The starting design was a 72-residue minibinder that laid its third helix against the bacterial enzyme 2-amino-4-hydroxy-6-hydroxymethyldihydropteridine pyrophosphokinase.

Target: MNTFLIALGSNLGDRKYYIDQAVLAIGDRLGKVTDIAKVLETEPIGAADQSFFNTALLCQTALDPEAALAELLRIEIDLGRVRMERWGNRTIDCDIILWRAKDGSFPPYKSETLTIPHPETCSRDFVLGPAAEIAGDWIHADQELTLRELWRIFLLKTKKSSP

Starting binder: QEVNLADLTPEEFAEAFRAQFFEGAPIEFVGSVSEETMRRYGEAAEKAGLYDSYEARKHFLKLEIANELARQ

Backbone model:
């Protein structure tokens, strides 16, 4: 079984509802959800009108990376069926962050449609924080550091010296 | 502001994609087209330089999947 680390975000409508529906749909369409991080509420970025709910989960599945991506995008479509993506506002986003292959390694994956590790993993606290909570020992293939180490580095970089 | 995929040329698709993804226009693509036409839409967007980030390419992939689901 492969295991995918998947980030979830919602800033439109009943955000908790959309997060919960995405978790259920991932369990149904991809495979067993083994861990879910605490849901964070984060401030709006850019043109977004309300705060985001963000979390992450681990999902065990027989799907390869491309098939997992296709199912996640299908879930996004189903949960936002009457509206395609609008600027700054999303019913639900599901993004693959990292994966653990069947052999227990954390390989990179790159195609025209998918990049793992996700390019914004290390730059977004609402991604890296939840990811480190549930997958702290997982290794980021490009940085060759654990998510816990990367989270610590992120916190140090964003912290100013005490007056 | 629904825009039916079947009503577009590849160049008009690229313009609508730019407006939707990059400019924040409230465009909702509806309807469906053949795989061949959707591929030509992707080529037009690429020729227009619209795949300037991972997120832009993922956005088009999402439209491709939505198109395939609507054809079923």
């Amino acid at each position: 079984m492969n295991t995918f680390l998947i980030a979830l975000g919602s800033n439109l409508g009943d955000r908790k509802y959309y997060i919960d529906q995405a978790v259920l749909a991932i369990g149904d369409r991809l495979g067993k959800v083994t861990d879910i991080a605490k849901v964070l509420e984060t401030e709006p970025i850019g043109a977004a009108d309300q705060s985001f709910f963000n979390t992450a989960l681990l999902c065990q599945t027989a799907l390869d990376p491309e098939a997992a991506l296709a199912e996640l995008l299908r879930i996004e479509i189903d949960l936002g069926r009457v509206r395609m993506e609008r600027w700054g506002n999303r019913t639900i986003d599901c993004d693959i962050i990292l994966w653990r292959a069947k052999d227990g390694s954390f390989p990179p994956y790159k195609s025209e449609t998918l990049t793992i590790p996700h390019p914004e993993t290390c730059s977004r606290d609402f991604v890296l924080g939840p990811a480190a909570e549930i997958a702290g020992d997982w290794i980021h293939a490009d940085q060759e550091l654990t998510l816990r180490e990367l989270w610590r580095i992120f916190l140090l970089k964003t912290k100013k010296s005490s007056p | 502001q629904e825009v039916n995929l079947a009503d577009l040329t590849p160049e008009e698709f690229a313009e609508a994609f730019r407006a939707q993804f990059f400019e924040g226009a409230p465009i909702e693509f509806v309807g469906s087209v053949s795989e061949e036409t959707m591929r030509r839409y992707g080529e037009a967007a690429e020729k227009a330089g619209l795949y300037d980030s991972y997120e832009a390419r993922k956005h088009f992939l999402k439209l491709e999947i939505a198109n395939e689901l609507a054809r079923q």

Binder L61, I65 and L69 covered a largely nonpolar stretch of target helix, from L69 to I77, while binder Y54 rested on the loop carrying L114, T115, H118 and P119. Binder E55, R57, K58 and K62 formed salt bridges with target R124, E112, D95 and E76, respectively. All structures and binding outcomes were computed, not measured.

## Trial 1

With G to K at position 42, the binder was a far stronger predicted hit than the start and became the baseline. The glycine, in helix 2, had made no lasting target contact. Lysine formed a salt bridge with target E112, which also engaged binder Y51 while losing its bridge to binder R57. A long, positive side chain apparently suited this acidic loop residue.

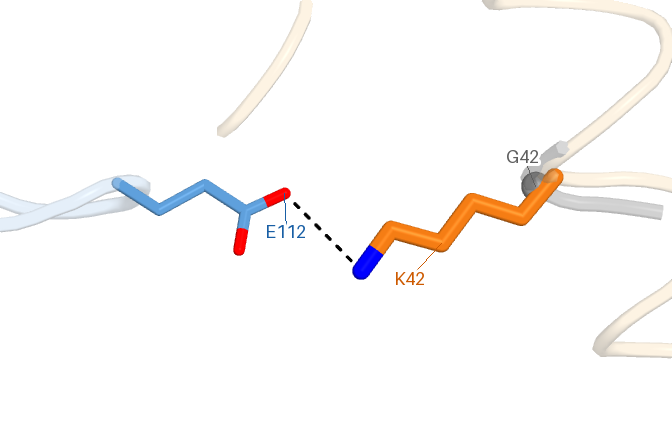
G to K at position 42, with the old side chain in gray, the new in orange and target E112 in blue. The close-ups each come from a single predicted structure, whose polar contacts are dashed; the text counts only contacts that most of the models share.

## Trial 2

Grafting L to F at position 69 onto the baseline loosened its modelled grip. Leucine had rested against target I77, whereas phenylalanine only grazed R74, and binder I65 lost contact with target A70 and R74. The rigid ring may have fitted this end of the helix poorly.

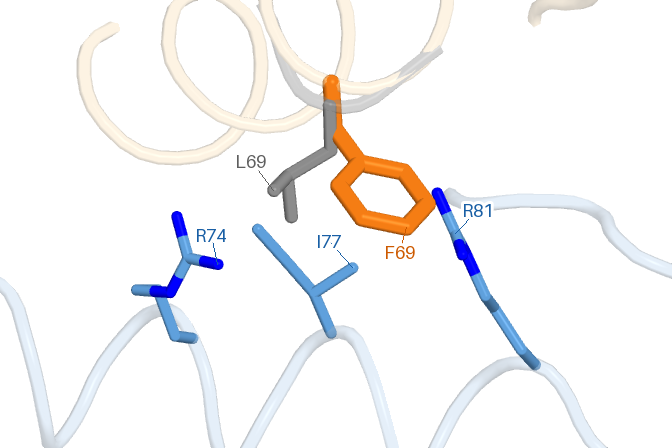
L to F at position 69, beside target R74, I77 and R81.

## Trial 3

Combining Q to Y at position 20 with L to A at position 61 reduced predicted engagement. The tyrosine, in helix 1, merely brushed target G88 and R90. Alanine kept target T113 but gave up L69 and L73. Lost hydrophobic contact was the likelier cause, although the replacements were not separated.

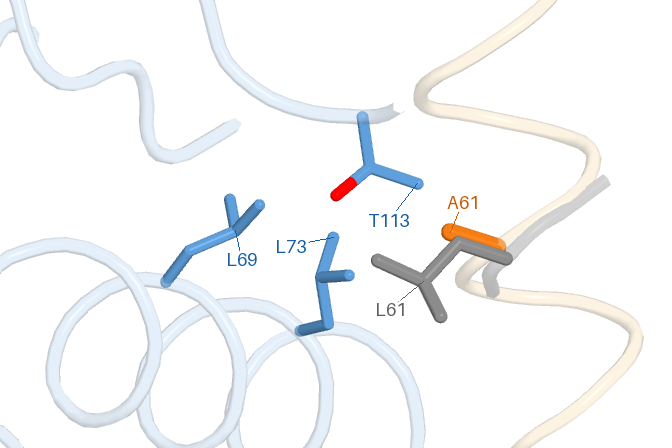
L to A at position 61, beside target L69, L73 and T113.

## Trial 4

Together, L to I at position 61 and A to L at position 66 seemed to diminish computed affinity greatly. Isoleucine, which branches near the backbone, missed target L69, while the new leucine kept target I77 but lost W87. The binder shifted, and its Y51 left target E112. Either change of shape could have been responsible.

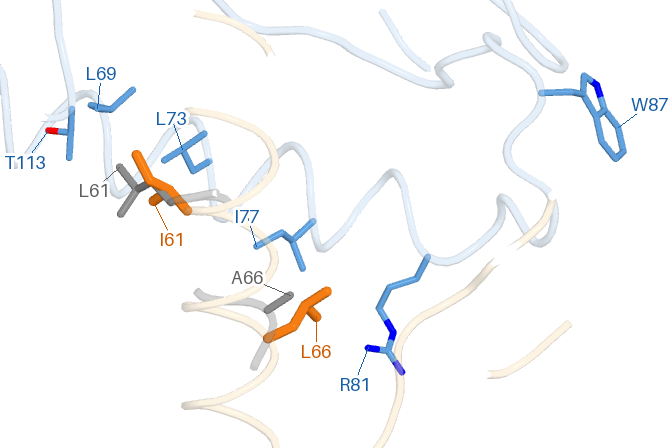
L to I at position 61 and A to L at position 66, among target L69, L73, I77, W87 and T113.

## Trial 5

The binder with L to F at position 61 and L to I at position 69 was a stronger predicted hit and became the baseline. Phenylalanine retained target L69, L73 and T113 and added A70, while isoleucine kept the contact with target I77. Fuller coverage by the ring was a plausible explanation, though the gain belonged to the pair.

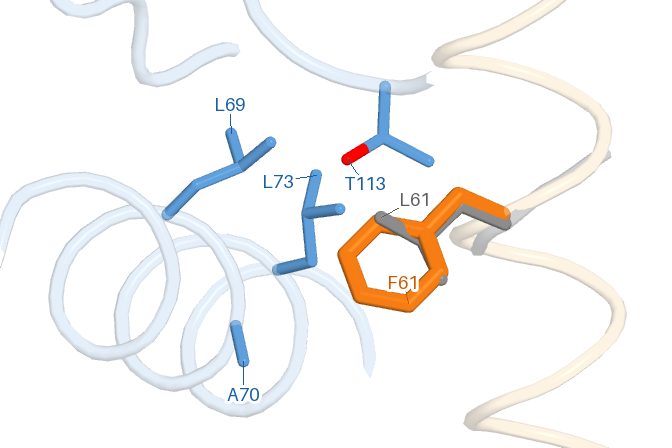
L to F at position 61, against target L69, A70, L73 and T113.

## Trial 6

Introducing F to A at position 61 and I to L at position 69 weakened the predicted hold. Alanine reached only target T113, and leucine exchanged target I77 for R74. As in trial 3, a methyl group seemed too small to cover the hydrophobic patch.

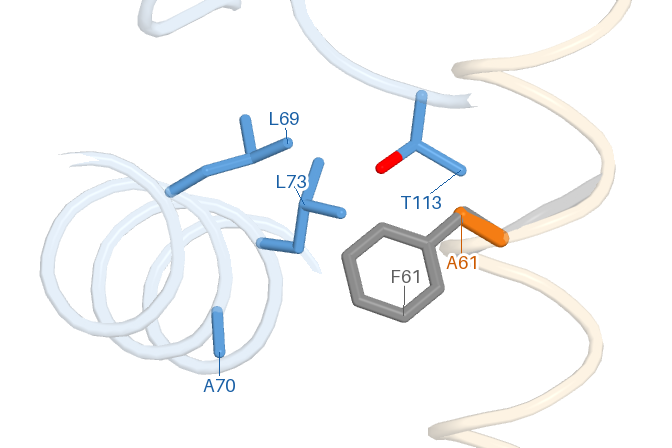
F to A at position 61, against target L69, A70, L73 and T113.

## Trial 7

With F to M at position 29 and R to E at position 57, modelled engagement fell far below the baseline. Neither residue at position 29, in a strand, held a target contact. Arginine had lain against target E112 and hydrogen-bonded to its backbone; glutamate scarcely reached it, and the binder moved. Repulsion between the acids probably contributed, though an effect of methionine on the fold could not be excluded.

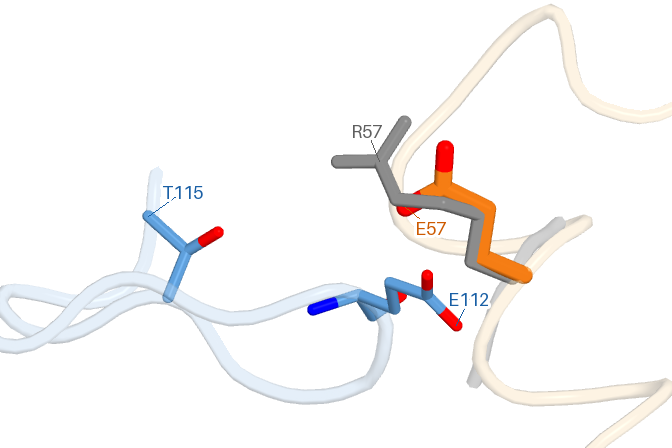
R to E at position 57, near target E112 and T115.

## Trial 8

The replacement E to K at position 46 appeared to enhance computed affinity and was carried forward. Neither residue, in helix 2, touched the target consistently, and binder K58 lost contact with target L73, so the contacts did not explain the gain. The charge reversal may have improved longer-range attraction to target E112.

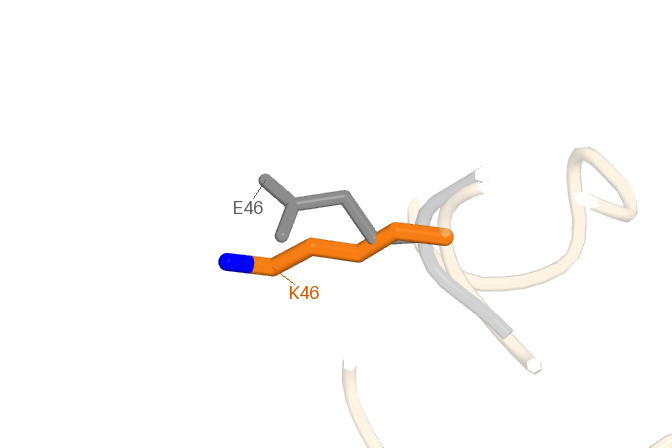
E to K at position 46, with no target residue near enough to be drawn.

## Trial 9

A binder carrying K to N at position 42 and I to R at position 69 was a weaker predicted hit. Neutral asparagine lost the salt bridge to target E112, and arginine traded nonpolar contact with target I77 for a bridge to D78. In the shifted complex, binder K46 took up target E112 as binder Y51 let go. The new charge pairs apparently did not repay the losses.

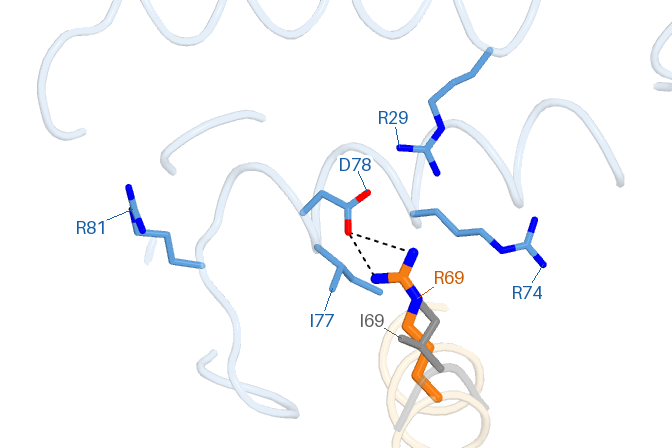
I to R at position 69, near target R74, I77, D78 and R81.

## Trial 10

Placing K to H at position 62 in the baseline loosened its predicted grip considerably. Histidine still lay against target L73, E76 and I77, but the salt bridge to E76 disappeared. Because histidine is shorter and mostly neutral, this suggested that the charge and reach of lysine mattered.

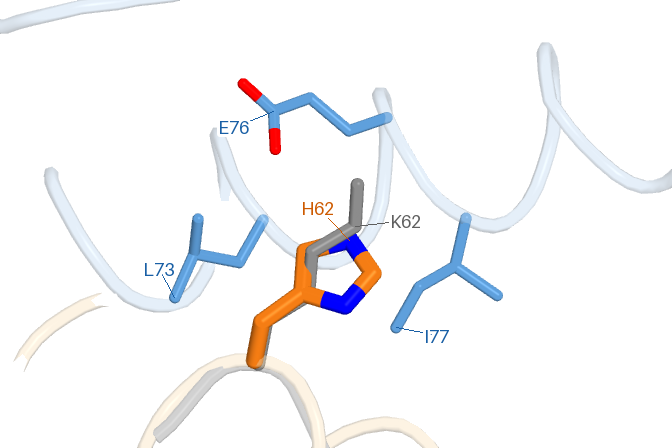
K to H at position 62, against target L73, E76 and I77.

## Trial 11

The joint effect of Y to L at position 54 and F to I at position 61 was a large drop in predicted engagement. Tyrosine had covered target L114, T115 and P119, and phenylalanine the patch around target L73. The variant could not be placed reliably, leaving its contacts unknown. Removing both rings may have deprived helix 3 of its anchors.

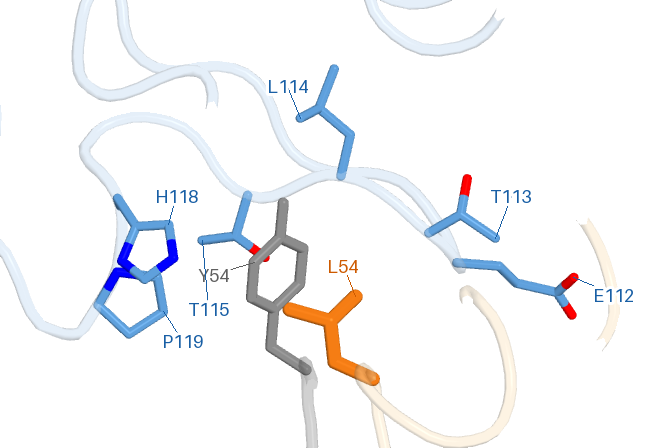
Y to L at position 54, by the target loop including L114, T115, H118 and P119.

## Trial 12

The replacement K to H at position 58 seemed to lower modelled affinity. Lysine had touched target L69 and formed a salt bridge with D95; histidine instead leaned on target L73. As at position 62, nonpolar contact appeared a poor substitute for a charge pair.

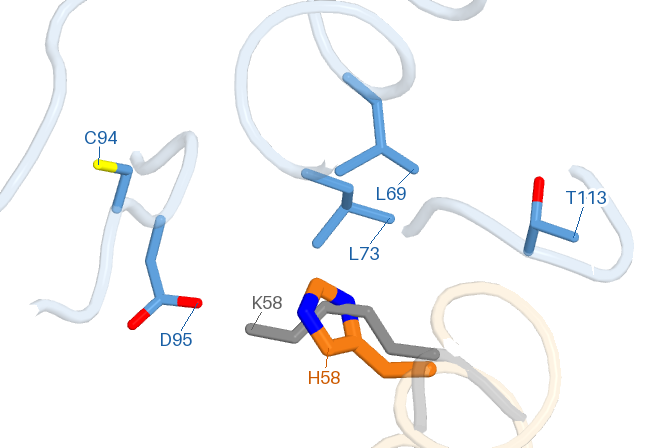
K to H at position 58, near target L69, L73 and D95.

## Trial 13

With Y to F at position 51, the binder was a predicted hit comparable to the baseline, which was retained. Without its hydroxyl, this loop residue lost both its hydrogen bond and its side-by-side contact with target E112. These were either dispensable or offset by new interactions, including a bridge from binder K46 to the same glutamate.

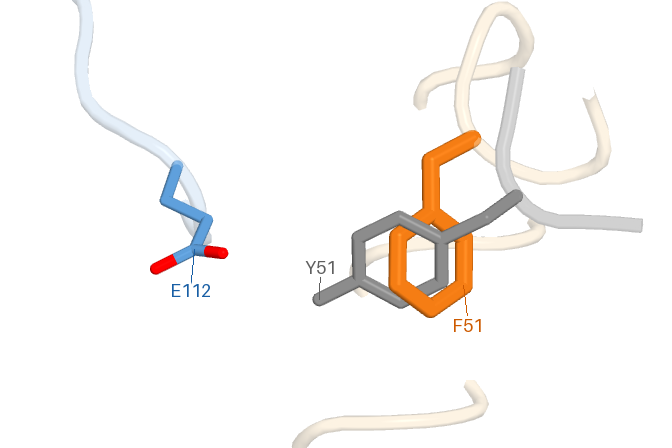
Y to F at position 51, beside target E112.

## Trial 14

Grafting E to R at position 55 onto the baseline left its computed grip about the same, and the replacement was not kept. Glutamate had hydrogen-bonded to target H118 but sat near acidic D95. Arginine, with the binder repositioned, sat near basic target R90, perhaps exchanging one repulsion for another.

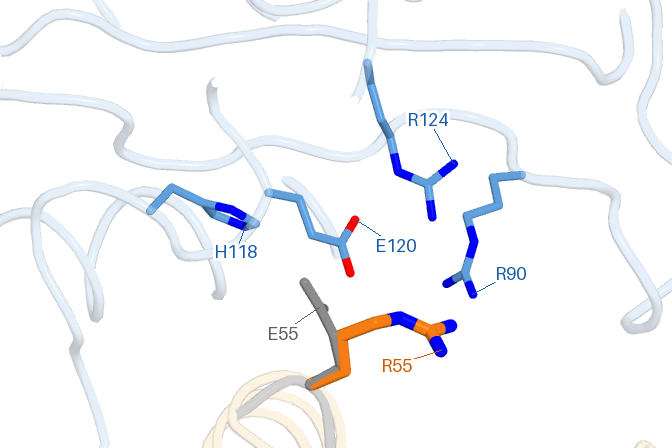
E to R at position 55, among target R90, H118, E120 and R124.

## Trial 15

With F to V at position 21, predicted engagement improved, and the variant became the baseline. Neither side chain, in helix 1, made sustained target contact. Elsewhere, binder K46, Y54 and R57 gained contacts with target E112, H118 and T115, respectively, while binder Y51 and E55 lost hydrogen bonds. The same gains had brought no benefit in trial 13, so the cause, possibly altered internal packing, remained unclear.

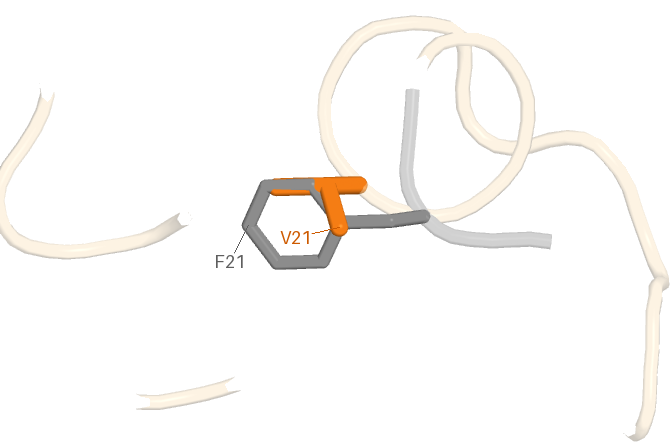
F to V at position 21, with no target residue close enough to appear.

## Trial 16

Pairing E to A at position 28 with F to L at position 61 appeared to diminish predicted affinity. Position 28, in a strand, only skimmed the target, at M84 before and W87 after. Leucine lost target A70, the binder shifted, and its K58 lost a hydrogen bond to the backbone of target C94. This fitted a preference for phenylalanine without isolating it.

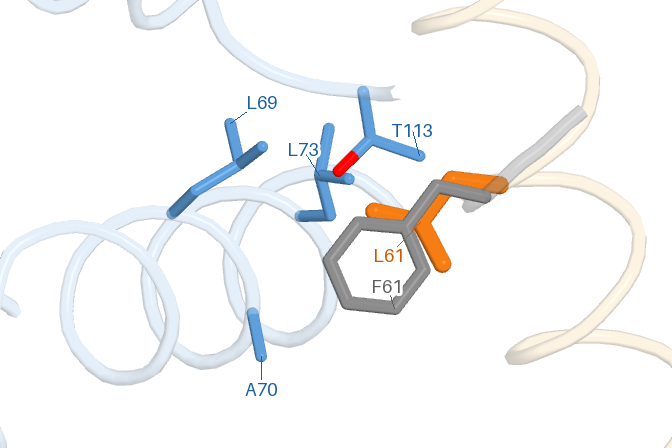
F to L at position 61, against target L69, A70, L73 and T113.

## What the predictions favored

The best design was that of trial 15, predicted to bind far better than the start. It carried F to V at position 21, G to K at position 42, E to K at position 46, L to F at position 61 and L to I at position 69.

Final binder: QEVNLADLTPEEFAEAFRAQVFEGAPIEFVGSVSEETMRRYKEAAKKAGLYDSYEARKHFFKLEIANEIARQ

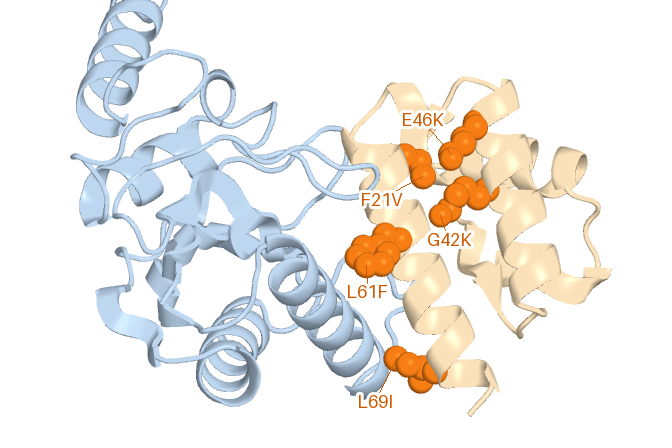
The final complex, with the target pale blue, the binder pale orange and side chains differing from the start as orange spheres.

The predictions favored a nonpolar face on binder helix 3: aromatic F61 over target L69, A70, L73 and T113, aliphatic I65 and I69 toward target I77, and aromatic Y54 on the target loop. The evidence for both rings came from paired replacements. Around this face they favored long, positive side chains, with binder K42, K46 and R57 near target E112, binder K58 at target D95 and binder K62 at target E76. Valine was preferred at position 21, outside the interface, while positions 51 and 55 tolerated the replacements tried.

The choices to avoid were histidine at binder position 58 or 62 and phenylalanine at 69, and, less certainly, smaller side chains at 54 or 61, an acid at 57 and asparagine at 42.